Reshaping a nanobody against flagellar FliJ

A phenylalanine, exposed on a helix beside a leucine and a methionine, was the landmark of this site on the flagellar FliJ protein from Lactobacillales. The binder was a 113-residue nanobody, altered in steps that were each built on and compared with the best design so far, called the parent. All structures and changes in binding described here were predicted by computation, not measured.

Target sequence: MDEMRQRKENLSSEMKQIKIEAKENAVRKDEFLEFSKQSQLFLEEMTVYLKKSRDSKRVENLMEEQKQLNQIVKKQLTDIENELEFKRKKLLLEKEEFDRLHHKKEDLNEH

Starting nanobody: DVQLVESGGGLVQPGGSLRLSCAASESIFRIYPLAWYRQGPGEQRELVAVIGILGSTAYADSVKGRFTISRDNAKNMVYLLMSNLRPEDTAVYYCNRDSNGPWGQGTQVTVSS

In silico complex, binder last:
């Protein structure tokens, strides 16, 4: 197996892996957005239950803590999404350059 | 799919203690705030205690200082330690993460001499 064939196979394998990871992260992000909505609605109900309680302020603190955690996790999932998109774009450019140098004109390349 | 199963209820004398358990089936990616509720005979369901995913807690005034809610995220368990129980604590106790349901069967606590 020559080095040129091995390099093309490596690029194809890396592209497939990034696509899998991007799909998995998108599912996690969607599930988390639904969780974020439902957890906030639940805690809003707790404020109604405890409206006159001495602990009403503690539920407000719980809500704020949940909101901050939700924002942190949402940012982490978005950062992963952006990193995977950056890697995907980098590999596409490498594949296009490889194809132009070793096969035919760019009419076989897409990006 | 997360299911919540209550257990640990029973008959106890006034002043006694019980620990209720709420077992969550799974969903490692969905650690929810959880609450204990109770419903006495002919009464509306009322909130008892709530615990957040970082362990912060809030209680109804009727139980504060007597009840302790806690969670063990490694075991997917939430507990309600009830101390200094009174006859008015008699109820079916439920745990839930979504006030729209579904509700479990609950666990009966009866405080009677």
């Amino acid at each position: 197996m020559d080095e040129m064939r091995q390099r093309k196979e490596n690029l194809s394998s890396e592209m497939k892996q990034i696509k899998i990871e991007a799909k998995e992260n998108a599912v996690r992000k969607d599930e988390f957005l639904e969780f974020s909505k439902q957890s906030q609605l639940f805690l809003e109900e707790m404020t109604v239950y405890l409206k006159k309680s001495r602990d009403s302020k503690r539920v407000e603190n719980l809500m704020e803590e949940q909101k901050q955690l939700n924002q942190i996790v949402k940012k982490q999932l978005t950062d992963i999404e952006n990193e995977l998109e950056f890697k995907r774009k980098k590999l596409l450019l490498e594949k296009e350059e490889f194809d132009r140098l070793h096969h035919k004109k760019e009419d076989l390349n897409e990006h | 799919d997360v299911q919540l199963v209550e257990s640990g209820g029973g008959l106890v004398q006034p002043g006694g203690s019980l620990r209720l358990s709420c077992a969550a089936s799974e969903s490692i990616f969905r650690i929810y705030p959880l609450a204990w509720y109770r419903q006495g005979p002919g009464e509306q369901r009322e909130l008892v205690a709530v615990i957040g995913i970082l362990g912060s807690t809030a209680y109804a005034d009727s139980v504060k200082g007597r009840f302790t809610i806690s969670r063990d995220n490694a075991k997917n368990m939430v507990y309600l330690l009830m101390s200094n129980l009174r006859p008015e604590d008699t109820a079916v106790y439920y745990c839930n993460r979504d006030s729209n349901g579904p509700w479990g069967q609950g666990t009966q606590v009866t405080v009677s001499s």

Residues are numbered sequentially along each chain, not by an antibody scheme. In the starting model, P33 and A35 of the binder's CDR1 lay against that phenylalanine, target F42. Binder Y37, L47 and V50 covered target M46, the first two also reaching Y49. CDR2 met the helical stretch from target R58 to L69, while binder Y59, D61 and K64 engaged the loop at target S53, R54 and D55. In CDR3, binder S99 hydrogen-bonded to target E45.

1. The replacement P33->I in CDR1 weakened predicted binding. Proline had rested against target S39, F42 and L43, whereas isoleucine kept F42 and L43 but lost S39. Both side chains are nonpolar, so the compact ring probably fitted this spot better or helped hold the loop's shape.

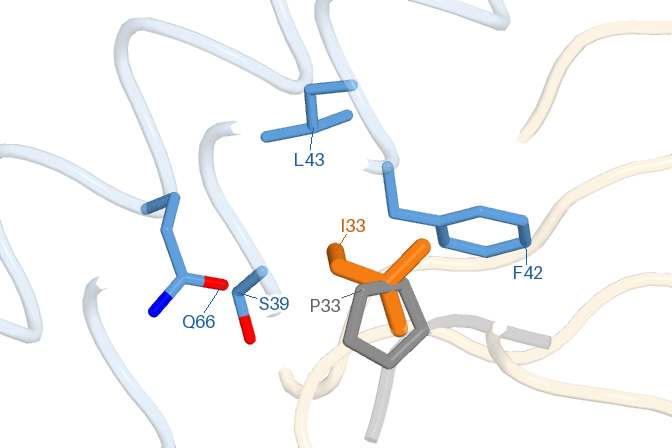
Binder P33->I near target S39, F42, L43 and Q66, with the old side chain gray, the new one orange and target residues blue. Dashes in these pictures mark polar contacts in a single prediction; the text follows the consensus of the predictions, so the two can differ.

2. With P33->D and L34->M in CDR1 and S56->G in CDR2, predicted binding was far weaker. No reliable complex emerged. Aspartate would bring a charge to hydrophobic target F42 and L43, and glycine would remove the side chain that met target L62 and E65. Either could have hurt, and the part played by methionine was unknown.

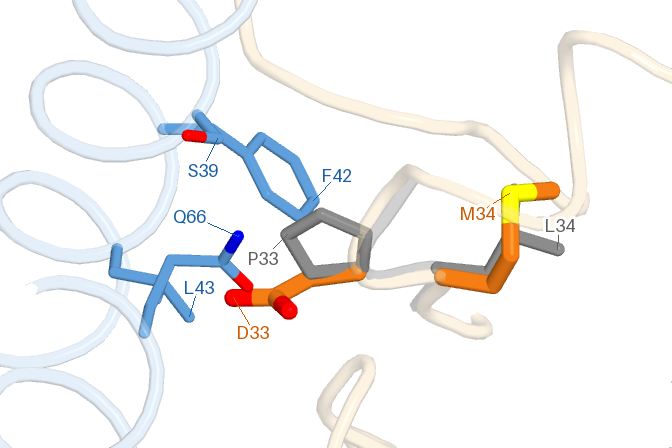
Binder P33->D and L34->M, laid onto the parent's pose, near target S39, F42, L43 and Q66.

3. Combining T57->K in CDR2 with R97->P and D98->Y in CDR3 made predicted binding much weaker. The model could not place this variant with confidence. T57 had hydrogen-bonded to target R58, which a lysine might repel. R97 and D98 had only grazed target F42, but proline and tyrosine may have distorted their short loop.

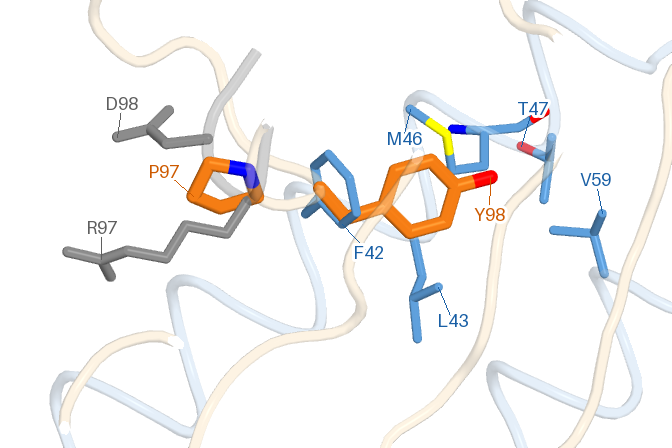
Binder R97->P and D98->Y, overlaid on the parent's pose, with target F42, L43 and M46.

4. Predicted binding became stronger with L34->F in CDR1. Leucine and phenylalanine both made only marginal contact with target F42, so the contacts did not explain the gain. This position usually points into a nanobody's core, where a larger ring might support the neighboring P33 and A35. This variant became the parent.

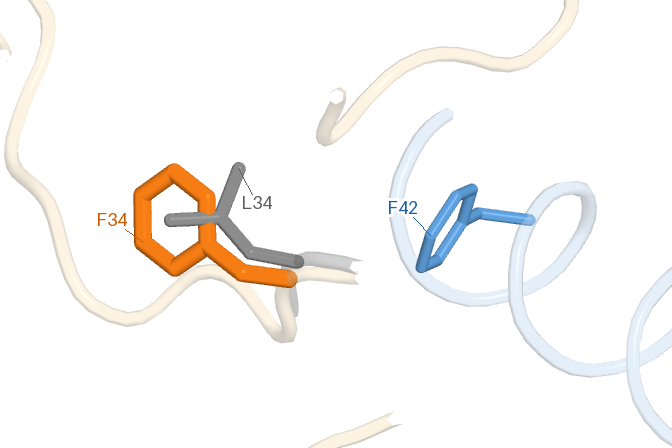
Binder L34->F beside target F42.

5. F34->Y in CDR1, together with S56->V and T57->I in CDR2, left predicted binding far weaker. Tyrosine still only skimmed target F42. V56 packed against target N61, L62 and E65, with a backbone hydrogen bond to E65 in place of serine's side-chain bond. I57 kept only the backbone bond to target R58. Losing the CDR2 hydroxyls, or burying a new one at position 34, may have outweighed the extra packing.

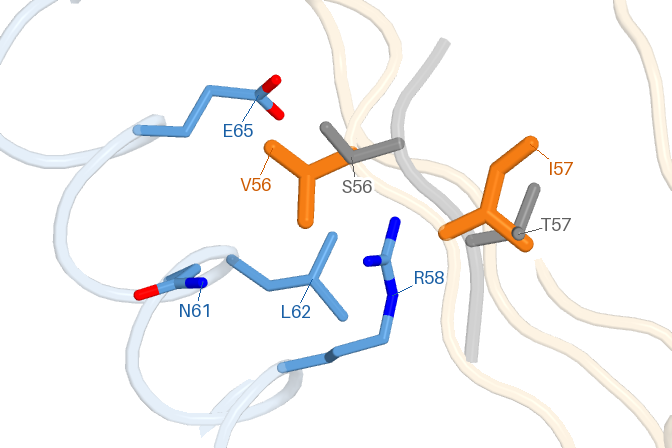
Binder S56->V and T57->I with target R58, N61, L62 and E65.

6. L54->R in CDR2 left predicted binding about the same. Leucine had lain against target E65 and L69, while arginine touched only E65 and formed no salt bridge despite their opposite charges. Elsewhere, binder Y32 gained packing and a hydrogen bond to the backbone of target S39, perhaps offsetting the loss. The parent was kept.

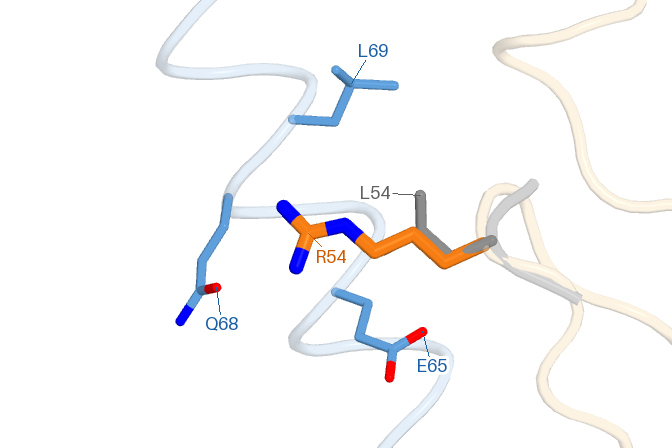
Binder L54->R near target E65, Q68 and L69.

7. A large drop in predicted binding followed S56->G and A58->M in CDR2 with S99->D in CDR3. The variant had no dependable pose. Glycine could not supply serine's side-chain bond to target E65, methionine needed more room than the alanine against target D55, and aspartate would put a like charge beside target E45. These possible causes could not be separated.

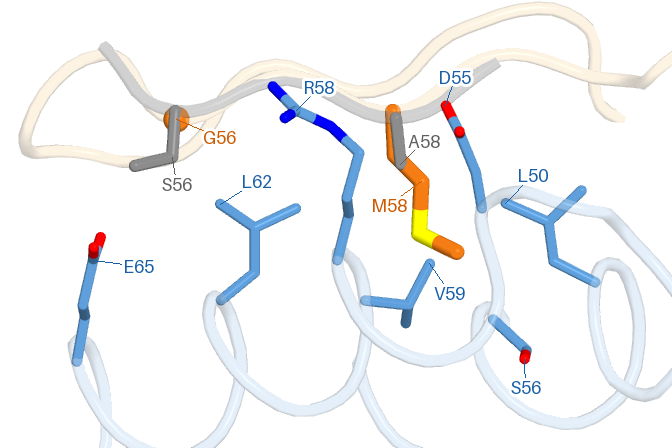
Binder S56->G and A58->M, laid onto the parent's pose, near target D55, R58, L62 and E65.

8. On its own, D98->L in CDR3 made predicted binding far weaker. Aspartate had hardly touched target F42, yet with leucine no convincing complex formed. The contacts offered no explanation, though aspartate may have helped shape CDR3. A residue can matter without gripping the target.

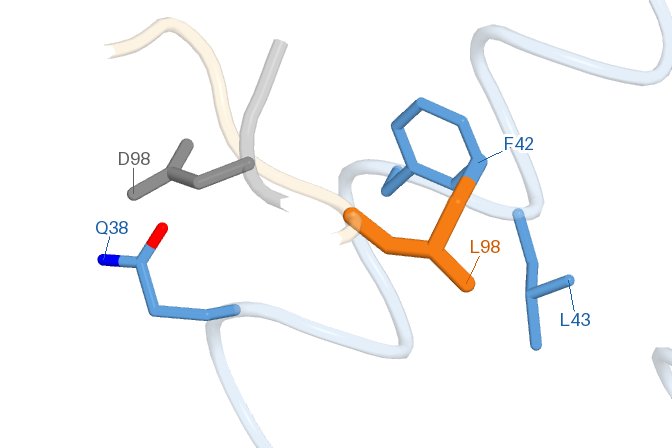
Binder D98->L near target Q38, F42 and L43.

9. Predicted binding was also much weaker for G52->L in CDR2 with D98->S and S99->G in CDR3. No trustworthy pose was found. G52 had sat just within reach of target L62, where leucine might not fit. The other replacements removed the aspartate examined in step 8 and the hydroxyl that bonded to target E45.

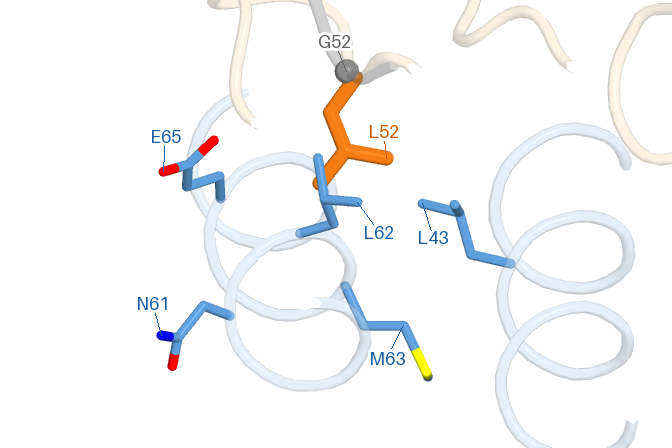
Binder G52->L, overlaid on the parent's pose, near target L43, N61, L62, M63 and E65.

10. The single replacement A35->N in CDR1 greatly weakened predicted binding. Alanine's methyl group had packed against target F42, and the asparagine variant could not be positioned reliably. A larger, polar amide was probably hard to accommodate against that aromatic ring.

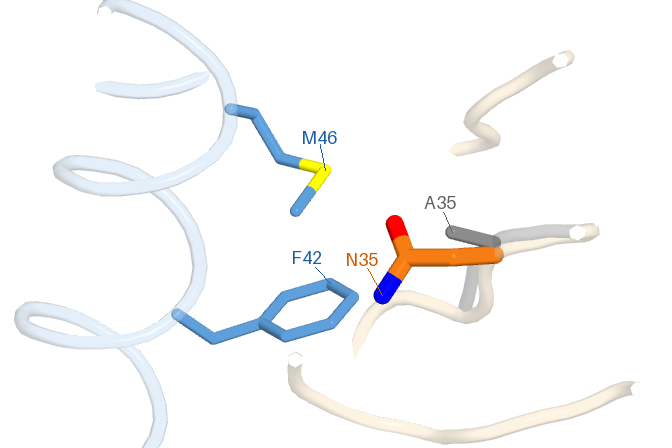
Binder A35->N, laid onto the parent's pose, with target F42 and M46.

11. Y32->I in CDR1 made no appreciable difference to predicted binding. Tyrosine had packed against target F35, whereas isoleucine only brushed F35, S39 and Q66. Binder I28 took over from I31 on target F35, and binder Y37 reached target F42. Neighbors seemed able to compensate, but the replacement was not kept.

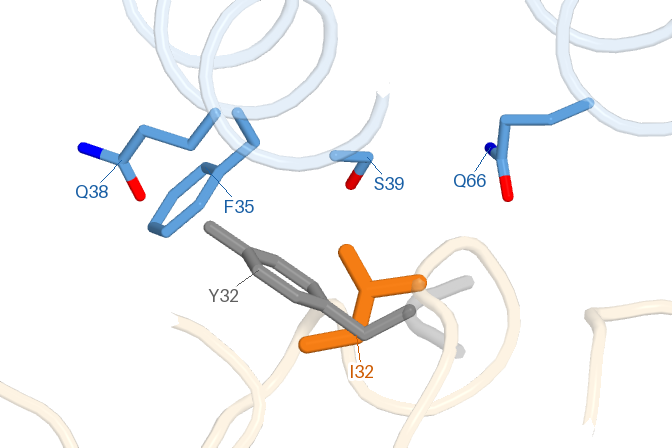
Binder Y32->I among target F35, Q38, S39 and Q66.

12. With Y32->R, predicted binding again held level. Arginine preserved the packing on target F35 and added a hydrogen bond to target Q38. An exposed hydrogen bond often gains little over bonding to water, which may be why it brought no advantage.

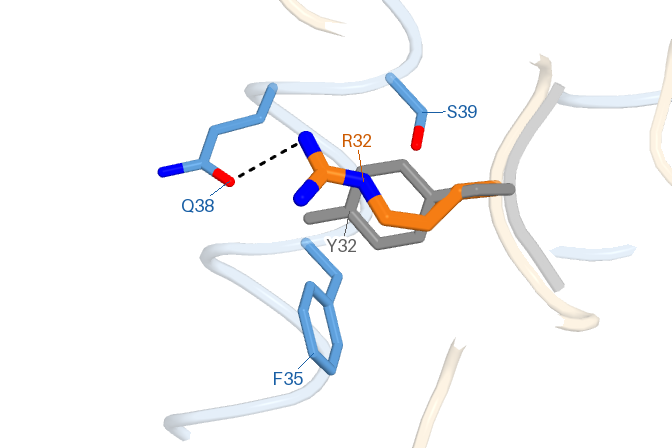
Binder Y32->R with target F35, Q38 and S39.

13. Predicted binding was essentially unchanged by R30->W in CDR1. Neither side chain made a lasting contact with the target, so the large aromatic ring apparently had nothing to pack against.

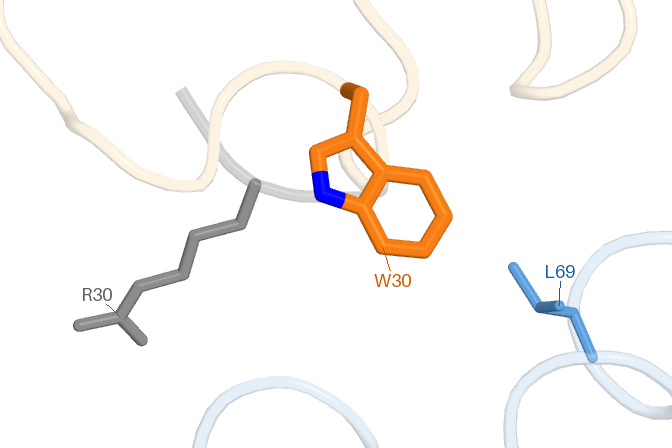
Binder R30->W near target L69, with the old binder laid onto the new pose.

14. P33->L in CDR1, V50->W in CDR2 and N96->Y in CDR3 together gave far weaker predicted binding. The complex could not be modelled with confidence. P33 had packed on target S39, F42 and L43, V50 had covered target M46, and N96 had lightly touched F42. Each replacement added bulk around this hydrophobic patch, suggesting overcrowding without singling out a culprit.

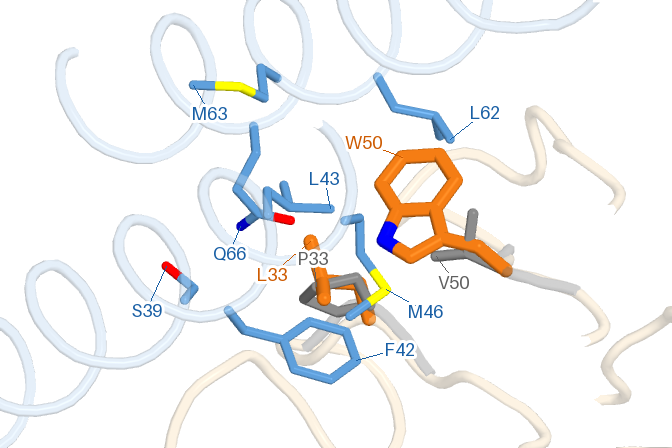
Binder P33->L and V50->W, overlaid on the parent's pose, near target F42, L43, M46 and L62.

15. R97->K in CDR3 had little effect on predicted binding. Arginine had grazed target F42, and lysine grazed both Q38 and F42. Either long, positively charged side chain appeared acceptable, and the parent kept its arginine.

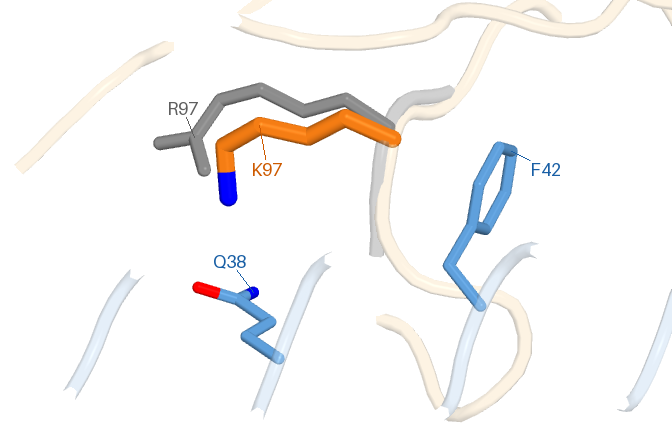
Binder R97->K beside target Q38 and F42.

16. For Y32->M, predicted binding stayed close to the parent's. Methionine retained tyrosine's contact with target F35 and added S39, while binder I28 also settled against F35. Position 32 had now accepted branched, charged and flexible side chains, none with a clear benefit.

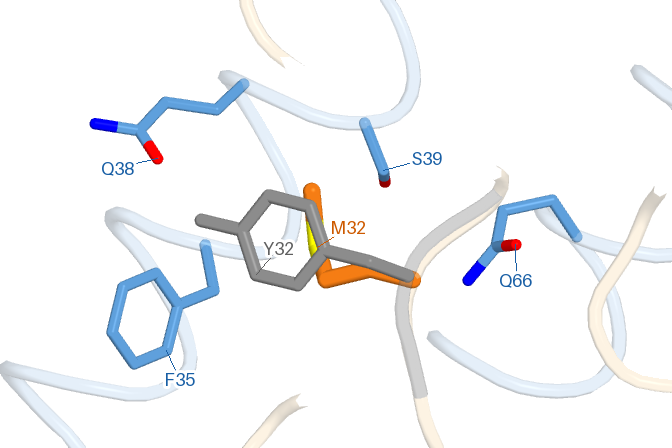
Binder Y32->M with target F35, Q38, S39 and Q66.

17. Predicted binding was weaker after I53->T and Y59->R in CDR2 with D98->V in CDR3. T53 stayed against target L69 and added a hydrogen bond to Q66. R59 kept the backbone bond to target D55 but lost the one to S53. V98 packed on target Q38, and binder K64 no longer sat near the like charge of target R58. The lost bond or the missing aspartate may have outweighed these gains, though neither was isolated here.

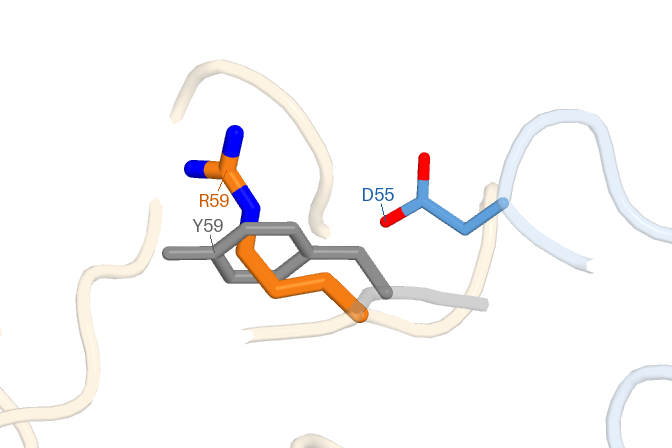
Binder Y59->R beside target D55.

18. S56->N in CDR2 produced no real shift in predicted binding. Asparagine kept a hydrogen bond to target E65 and packed there instead of on L62. Binder T57 lost its side-chain bond to target R58, while binder I28, Y32 and S99 gained packing on target F35, S39 and E45, respectively. Another small polar residue could apparently stand in for serine, but the parent was retained.

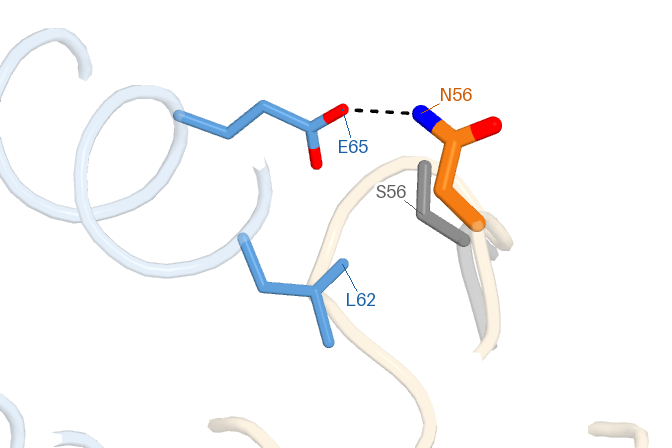
Binder S56->N with target L62 and E65.

19. Y32->V in CDR1, with I53->V and Y59->K in CDR2, strengthened predicted binding. V32 only brushed target F35, S39 and Q66, and binder I28 replaced I31 on F35. V53 extended its packing from target L69 to E65 and Q66, and K59 preserved the backbone bonds to target S53 and D55. The backbones of binder L54 and S56 gained hydrogen bonds to target E65. Binder A58 lost contact with target D55, and binder K64 was no longer close to target R58. Closer seating of CDR2 was a plausible cause, but no single replacement could be credited. All three were kept.

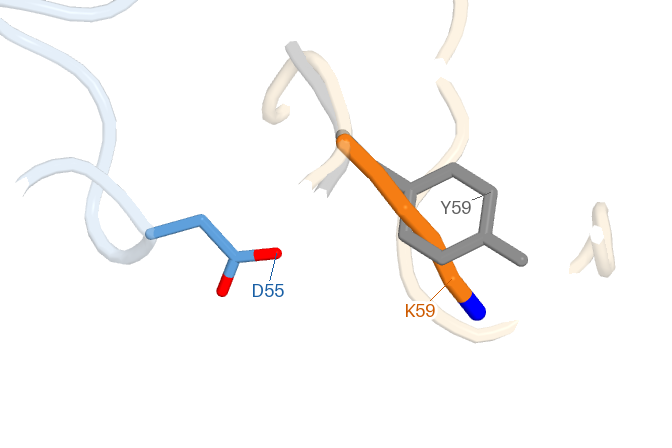
Binder Y59->K beside target D55.

The design from step 19 was the best overall, carrying Y32->V, L34->F, I53->V and Y59->K. Its predicted binding was far stronger than that of the starting nanobody, although the modelled interface was only moderately confident.

Final nanobody: DVQLVESGGGLVQPGGSLRLSCAASESIFRIVPFAWYRQGPGEQRELVAVIGVLGSTAKADSVKGRFTISRDNAKNMVYLLMSNLRPEDTAVYYCNRDSNGPWGQGTQVTVSS

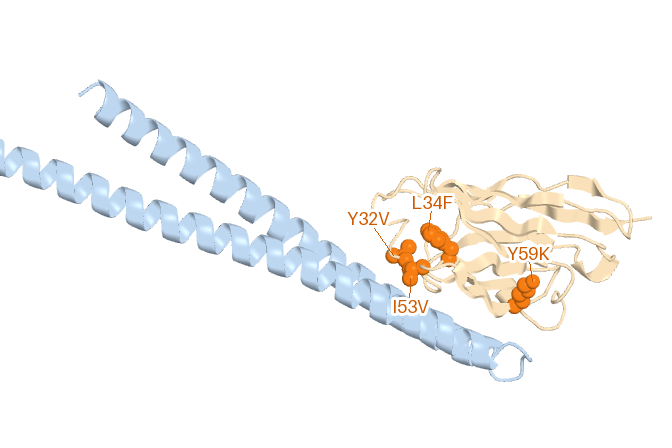
The whole final complex, with the target pale blue, the binder pale orange and the side chains that differ from the start as orange spheres.

For this target, the predictions favored compact, nonpolar side chains around F42, with binder P33 and A35 against the ring and phenylalanine at neighboring position 34. Hydrophobic binder Y37, L47 and V50 covered the adjoining surface of target M46, Y49 and L50, while binder I28 and R97 met target F35.

Along target E65 to L69, the best model placed valine at binder position 53, supported by CDR2 backbone hydrogen bonds to E65. Position 56 suited a small polar side chain able to bond to that glutamate. Binder T57 and S99 bonded to target R58 and E45, and binder K59 held target S53 and D55 through its backbone. Binder D61 and K64 formed salt bridges with target R54 and D55, though neither was varied.

The predictions argued against replacing binder P33 or D98 and against a larger polar residue at position 35. Adding bulk at positions 50, 52 or 58 and removing the polar groups at 56, 57 or 99 also fared badly, but only in combinations. Binder positions 30, 32, 54 and 97 tolerated the single replacements tried, and extra contacts alone did not ensure stronger predicted binding.